Refining a minibinder against an Arm DNA-binding domain

A phenylalanine, the only aromatic residue in the binding site, sits on a helix near the end of the target, an Arm DNA-binding domain-containing protein from Alteromonadales. The site also takes in the tail beyond that helix and some neighbouring strands. All structures and effects described here come from computer predictions of the interface, not from measurements.

Target sequence: MALKAAQIKGLTCPQGQKQKKEYDSNGLYLLIKNTGGQLWRFRYKYGGKHKEMALGKYPSVTLGVAREKAEAARSLLANGIDPMFKRKQQSINRLTRI

Starting minibinder, 85 residues long: SLRREAENKVESLLDEDEISEDEFRDLVRLFIRYVLEDGGTSEETVRFAFAFAGFVAKHAKSEEDKENGGVLIKIVIKDYMEMNQ

Computed backbone of the complex, before any changes:
């Protein structure tokens, strides 16, 4: 079931669990940690392997922004590109010439 | 494996008193390939990034090389922390 923005503020990790996944759609979920952290994750498949990437922390990254980031990652996947590889390459491109 | 190749090279060059700029930059390029292709978000990857930090500290001759090394190390640590916190 897809998340609603109003629901997220009330989501907590159940007692006795270290974390809980709250699924939105199409690989996007919010990881609720027992320490209080709320972390957006995008799960996908690439090259026959299950992979995940971090999309940021709630509430700095809102549900709408997390969905935009997940959609951008899915667009890369549709073009045969690993979105985590692309993210790292973009970070490395900040380097001066090597 | 690419990780094993990069680790062996770091260990070898860290033992050297001096290396050429070409050797330094070849290892930096190898580490970049490792980060992109084989580097995960594991503790092993972070440990290797710290070994790479030692290599940069010993052998980087220019502020540019020091800065580039620092950026690569920060990328590895950032990715690890985002997936393991």
């Amino acid at each position: 079931m897809a998340l609603k923005a109003a629901q997220i503020k009330g989501l907590t990790c159940p007692q006795g669990q270290k974390q809980k996944k709250e699924y939105d759609s199409n690989g996007l979920y919010l990881l609720i940690k027992n320490t209080g952290g709320q972390l957006w994750r995008f799960r996908y498949k690439y090259g026959g392997k299950h992979k995940e990437m971090a999309l940021g922390k709630y509430p700095s990254v809102t549900l709408g922004v997390a969905r935009e980031k997940a959609e951008a990652a899915r667009s890369l996947l549709a073009n045969g590109i690993d979105p985590m590889f692309k993210r790292k390459q973009q970070s490395i491109n900040r380097l001066t010439r090597i | 494996s690419l990780r094993r190749e990069a680790e062996n090279k770091v260990e070898s060059l860290l033992d050297e008193d001096e290396i050429s700029e070409d050797e330094f930059r070849d290892l930096v390029r190898l580490f970049i390939r490792y980060v992109l292709e084989d580097g995960g978000t594991s503790e092993e990857t972070v440990r290797f990034a710290f070994a790479f930090a030692g290599f940069v500290a010993k052998h980087a001759k220019s502020e540019e090389d020091k800065e580039n090394g620092g950026v690569l190390i920060k990328i590895v640590i950032k990715d690890y922390m985002e997936m393991n916190q």

At the outset, the binder's second helix rests I32 and L36 against the target helix. Its fourth helix runs from the target's tail, along that same helix, to the strands. Each round mutates the parent, meaning the best design so far.

Round 1. How does E82F alter the way the binder recognises the target?

Result: Predicted recognition worsens, and the parent stays. Near the end of the binder's fourth helix, E82 forms a salt bridge with target R87, lies against A54 and hydrogen-bonds through its backbone to R41. The phenylalanine variant cannot be placed with confidence. Losing the negative charge opposite the arginine is a plausible cause.

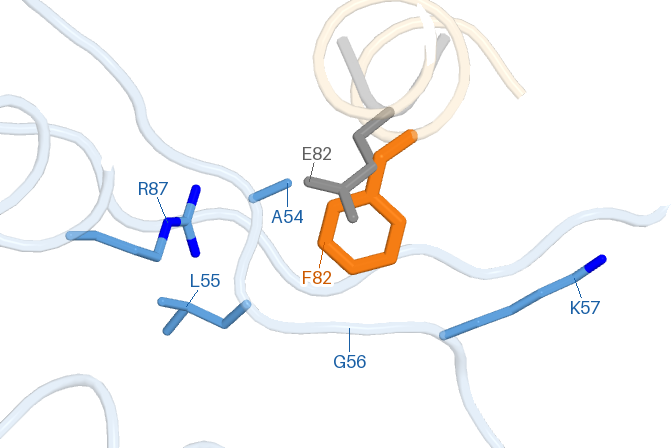
E82F is shown near target A54, K57 and R87, with the old side chain gray, the new one orange and target residues blue. Throughout, dashed lines are the polar contacts of just the one model drawn; the text follows the consensus of the predictions, so the two can differ.

Round 2. What happens to binding if we go with V35F?

Result: It is predicted to improve, and V35F joins the parent. This second-helix position keeps its backbone hydrogen bond to target K88, while the ring adds packing against K88 and I92. Covering their hydrocarbon surfaces probably outweighs the losses elsewhere, which include the salt bridge from binder D79 to target K88.

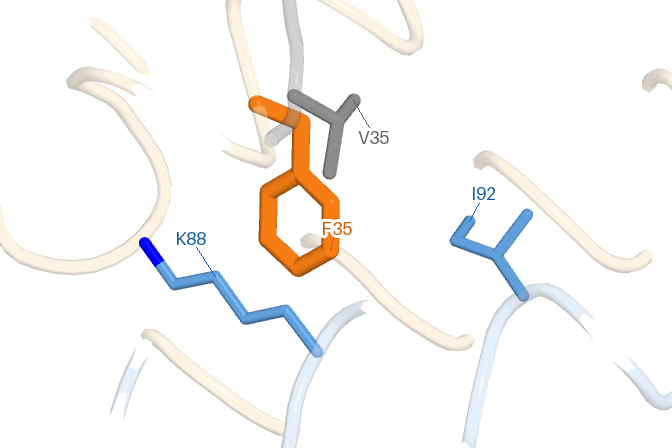
V35F is shown beside target K88 and I92.

Round 3. Does L36F give this binder better affinity for the target than the parent has?

Result: No, predicted affinity is far poorer, so leucine stays. In the second helix, binder L36 nestles among target F85, K88 and Q89. With phenylalanine, no reliable arrangement of the complex emerges. Both residues are hydrophobic, which suggests that a broad, rigid ring fits this space poorly.

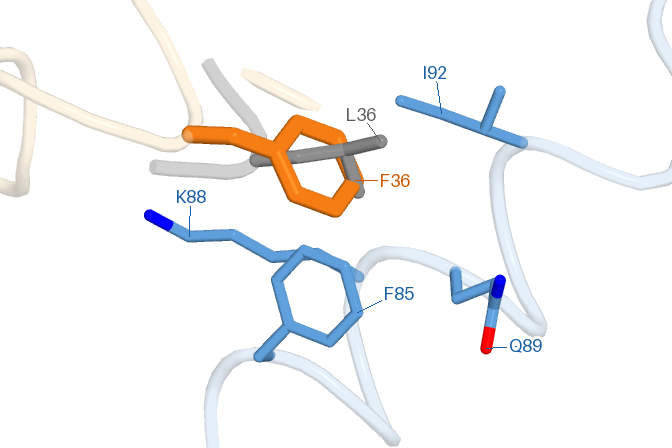
L36F is shown among target F85, K88, Q89 and I92.

Round 4. Would the binder bind better or worse after L36R?

Result: Far worse, according to the prediction, and the mutation is dropped. Leucine's fit against target F85, K88 and Q89 gives way to an uncertain placement. Arginine would bring a positive charge into a largely nonpolar contact beside a lysine, which is probably costly.

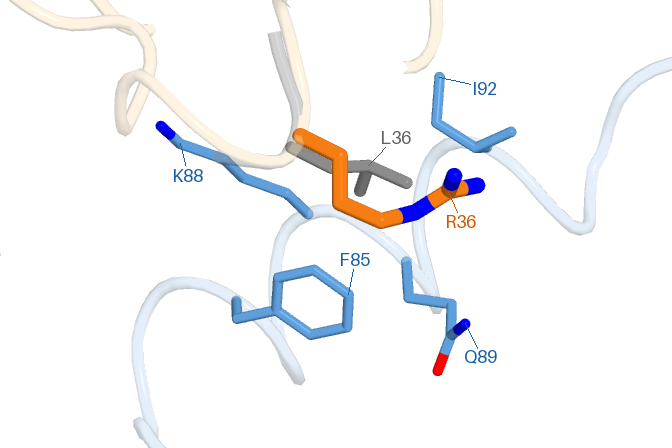
The L36R variant is laid onto the parent's pose, beside target F85, K88, Q89 and I92.

Round 5. How does G39S change recognition of the target?

Result: Modelled recognition is essentially unchanged, so the parent keeps glycine. Binder G39, in a loop, makes a backbone hydrogen bond to target K88, whereas serine only grazes that residue. Meanwhile, binder E64 and N68 gain contacts with target R97, perhaps offsetting the loss.

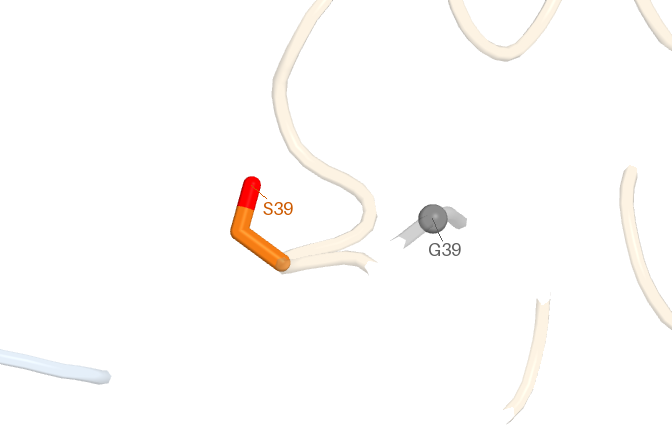
G39S is shown with the parent laid onto the new pose and no target residue near enough to draw.

Round 6. What happens to binding with E37I?

Result: Nothing really; it is computed to be roughly the same, and E37I is left out. In the binder's second helix, E37 only brushes target F85, and isoleucine finds no consistent partner. The position seems too peripheral for added hydrophobic surface to help.

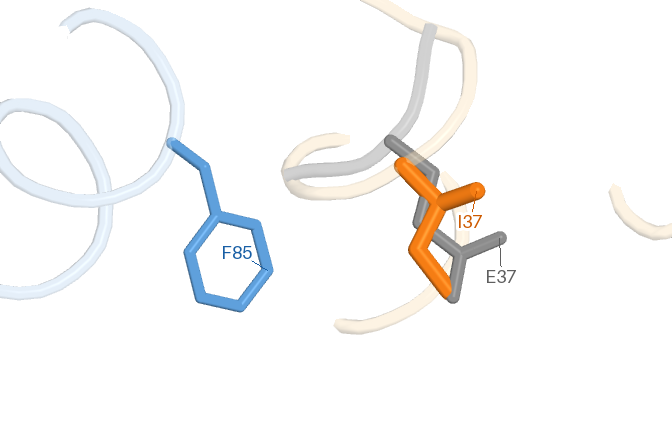
E37I is shown near target F85.

Round 7. Does I32V give better affinity than the parent has?

Result: Yes, predicted affinity is better, and I32V is carried forward. In the second helix, binder I32 leans on target I92; valine, one carbon smaller, meets I98 instead. Binder N68 also gains packing against target R97 and a hydrogen bond to its backbone. The smaller side chain may let the target's tail settle more favourably.

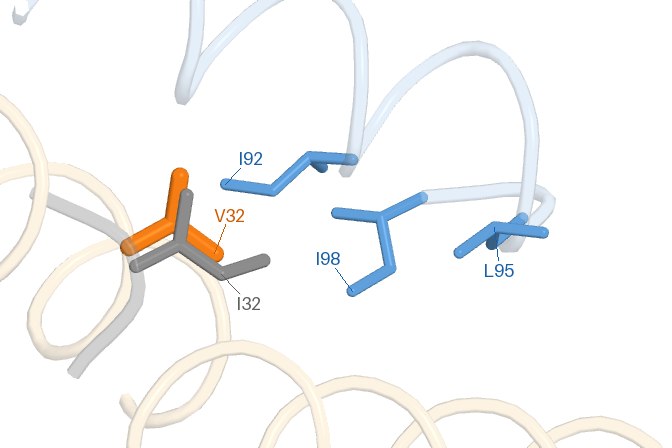
I32V is shown with target I92, L95 and I98.

Round 8. Would the binder bind better or worse after E37I/I75Y?

Result: Much worse, as modelled, so neither mutation is kept. Binder E37 merely skims target F85, but I75, in the fourth helix, sits against target S91, I92 and L95. The double mutant has no dependable placement. Suspicion falls on I75Y, since E37I alone makes little difference in an earlier parent.

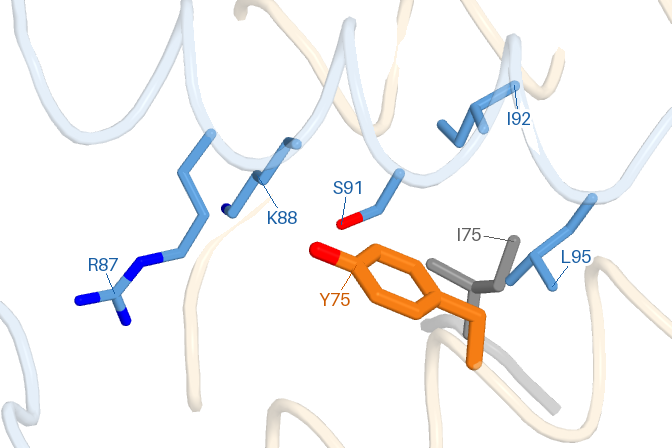
The I75Y mutation of this pair is shown with target R87, K88, S91, I92 and L95.

Round 9. How does I75Y alone alter recognition?

Result: Predicted recognition worsens sharply, and the parent stands. The complex is again uncertain, so tyrosine is enough to cause a large loss without E37I. Its bulky ring and polar hydroxyl probably cannot fit where isoleucine meets target S91, I92 and L95.

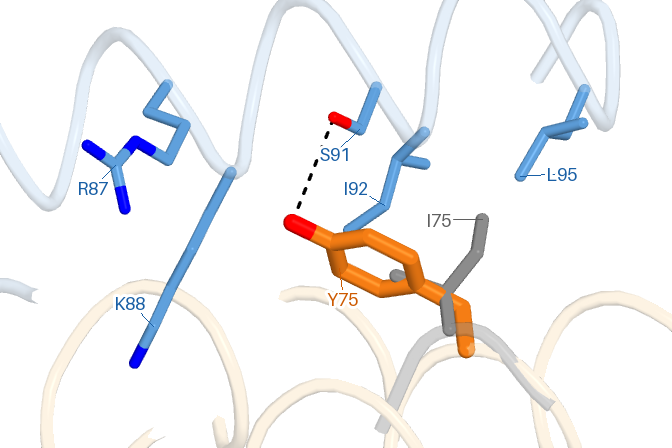
I75Y is shown beside target residues including S91, I92 and L95.

Round 10. What happens to binding if we go with S42D/E64Q?

Result: It is predicted to improve greatly, and both mutations enter the parent. Binder position 42, in a loop, has no lasting target contact as serine or aspartate. Position 64, in the fourth helix, rests against target R97 as either glutamate or glutamine. Elsewhere, binder V32 loses its packing with target I98, and binder N68 with target T96. These contacts do not explain the gain, and neither mutation can be credited separately.

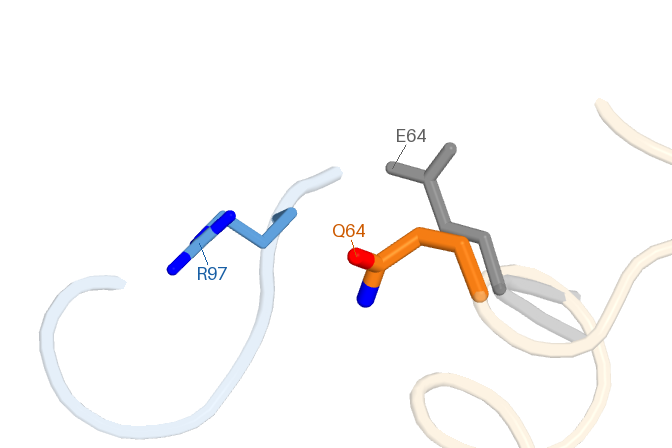
The E64Q mutation of this pair is shown beside target R97.

Round 11. Does L36E give this binder better affinity than the parent?

Result: No, much poorer affinity is expected, and leucine remains. Binder L36 touches target F85, K88, Q89 and I92, while glutamate retains only F85. The binder shifts: its R25, V28 and R29 find contacts around target L95 and T96, and its F35 lets go of target K88. Together with L36F and L36R, this suggests that both leucine's shape and its nonpolar character matter.

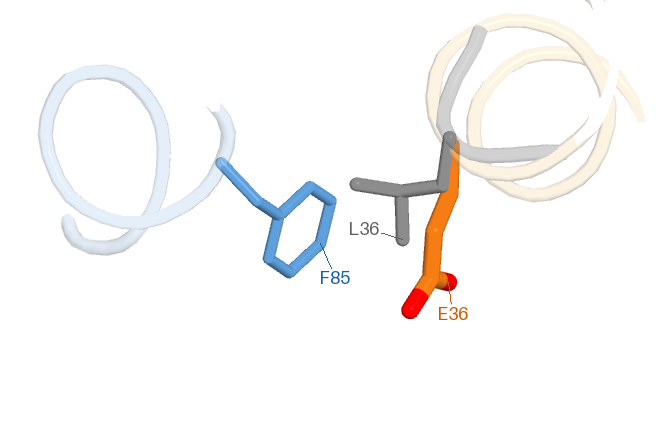
L36E is shown near target F85, with the parent laid onto the new pose.

Round 12. Would binding be better or worse after N68D?

Result: Far worse in the prediction, so asparagine is retained. From the fourth helix, binder N68 hydrogen-bonds to the backbone of target R97 and lies against R97 and I98. Aspartate manages only a glancing contact with target L95, and binder V71, L72 and I75 each lose some packing. Asparagine's amide can donate a hydrogen bond to a backbone carbonyl; aspartate's carboxylate cannot, which may release the tail.

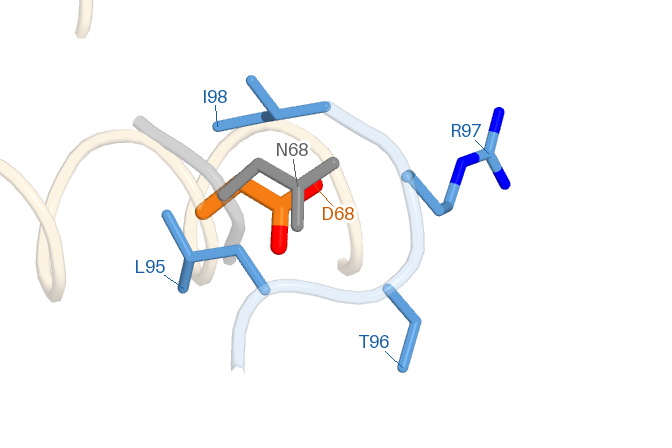
N68D is shown with target L95, T96, R97 and I98.

Round 13. How does I75K alter the way the binder recognises the target?

Result: Computed recognition becomes much worse, and I75K is discarded. Isoleucine covers target S91, I92 and L95, whereas the lysine variant has no trustworthy position on the target. Burying a charge there is probably unfavourable. As with tyrosine, the result points to a need for a compact nonpolar side chain.

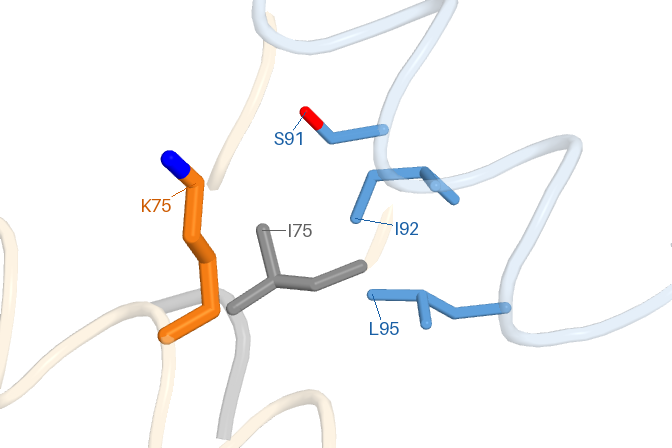
I75K is shown facing target S91, I92 and L95.

Round 14. What happens to binding with E82K?

Result: Predicted binding gets far weaker, so glutamate stays. In this parent, binder E82 makes a backbone hydrogen bond to target R41. Lysine loses that bond and puts its positive charge close to target R87. Repulsion is the likely problem, and E82F also fits a preference for negative charge here.

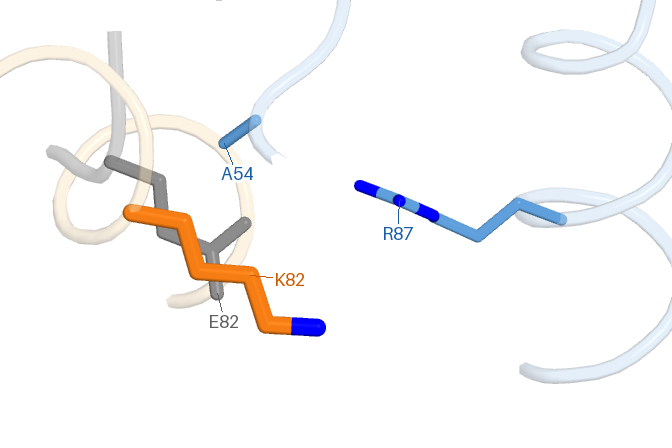
E82K is shown near target A54 and R87.

Round 15. Does L72M give better affinity for the target than the parent has?

Result: No, modelled affinity is poorer, and the parent is unchanged. Binder L72, in the fourth helix, contacts target I92, T96 and I98. Methionine keeps the isoleucines but misses T96. Its flexible, unbranched chain may fill the junction of helix and tail less snugly.

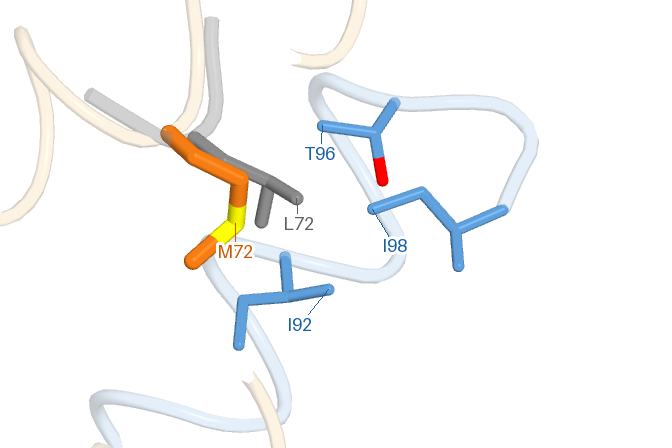
L72M is shown among target I92, T96 and I98.

Round 16. Would the binder bind better or worse after F35Y/E37R?

Result: Worse, the prediction suggests, and neither is adopted. Binder Y35 preserves phenylalanine's backbone hydrogen bond to target K88 and its packing against K88 and I92. Binder R37, like the glutamate, hardly reaches target F85. Elsewhere, binder I75 loses contact with target I92. The added hydroxyl or a positive charge near this basic helix could be responsible, but their effects cannot be separated.

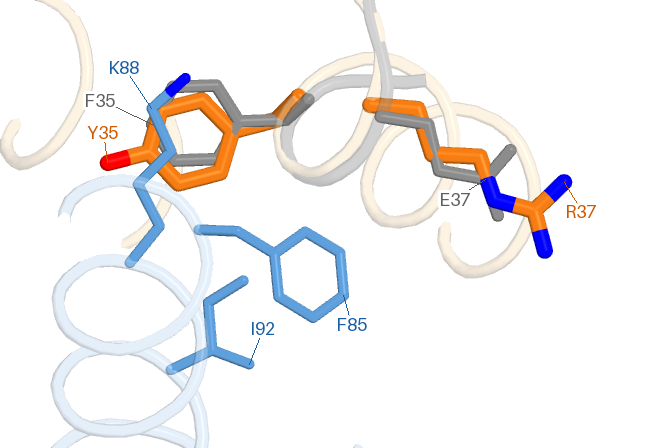
F35Y/E37R is shown with target F85, K88 and I92.

The best design overall carries I32V/V35F/S42D/E64Q. It is predicted to bind far better than the starting design, and its interface is modelled with confidence.

Final sequence: SLRREAENKVESLLDEDEISEDEFRDLVRLFVRYFLEDGGTDEETVRFAFAFAGFVAKHAKSEQDKENGGVLIKIVIKDYMEMNQ

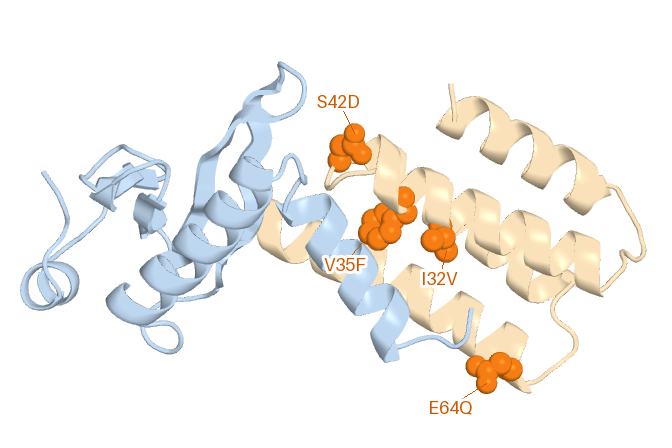
The whole final complex is shown with the target pale blue, the binder pale orange and side chains that differ from the start as orange spheres.

What does this target want from a binder? The predictions favour closely fitted nonpolar side chains along the target helix from F85 to L95. On the binder, that means phenylalanine at 35 to cover target K88 and I92, leucine at 36 and 72, and isoleucine at 75, with valine preferred to isoleucine at 32.

Toward the ends of the interface, they favour polar residues: asparagine at binder position 68 to hydrogen-bond to the backbone of the target's tail, and glutamate at 82 near target R87. Binder D42 and Q64 are favoured as a pair, for reasons the contacts leave open. Binder V28, V71, M83 and Q85 also touch the target, but no alternatives are tested there.

The predictions argue against aromatic rings at binder positions 36, 75 and 82, either charge at 36, lysine at 75 or 82, aspartate at 68, methionine at 72, and the F35Y/E37R combination. Hydrophobicity alone appears insufficient: the same phenylalanine that improves predicted binding at 35 greatly weakens it one residue along.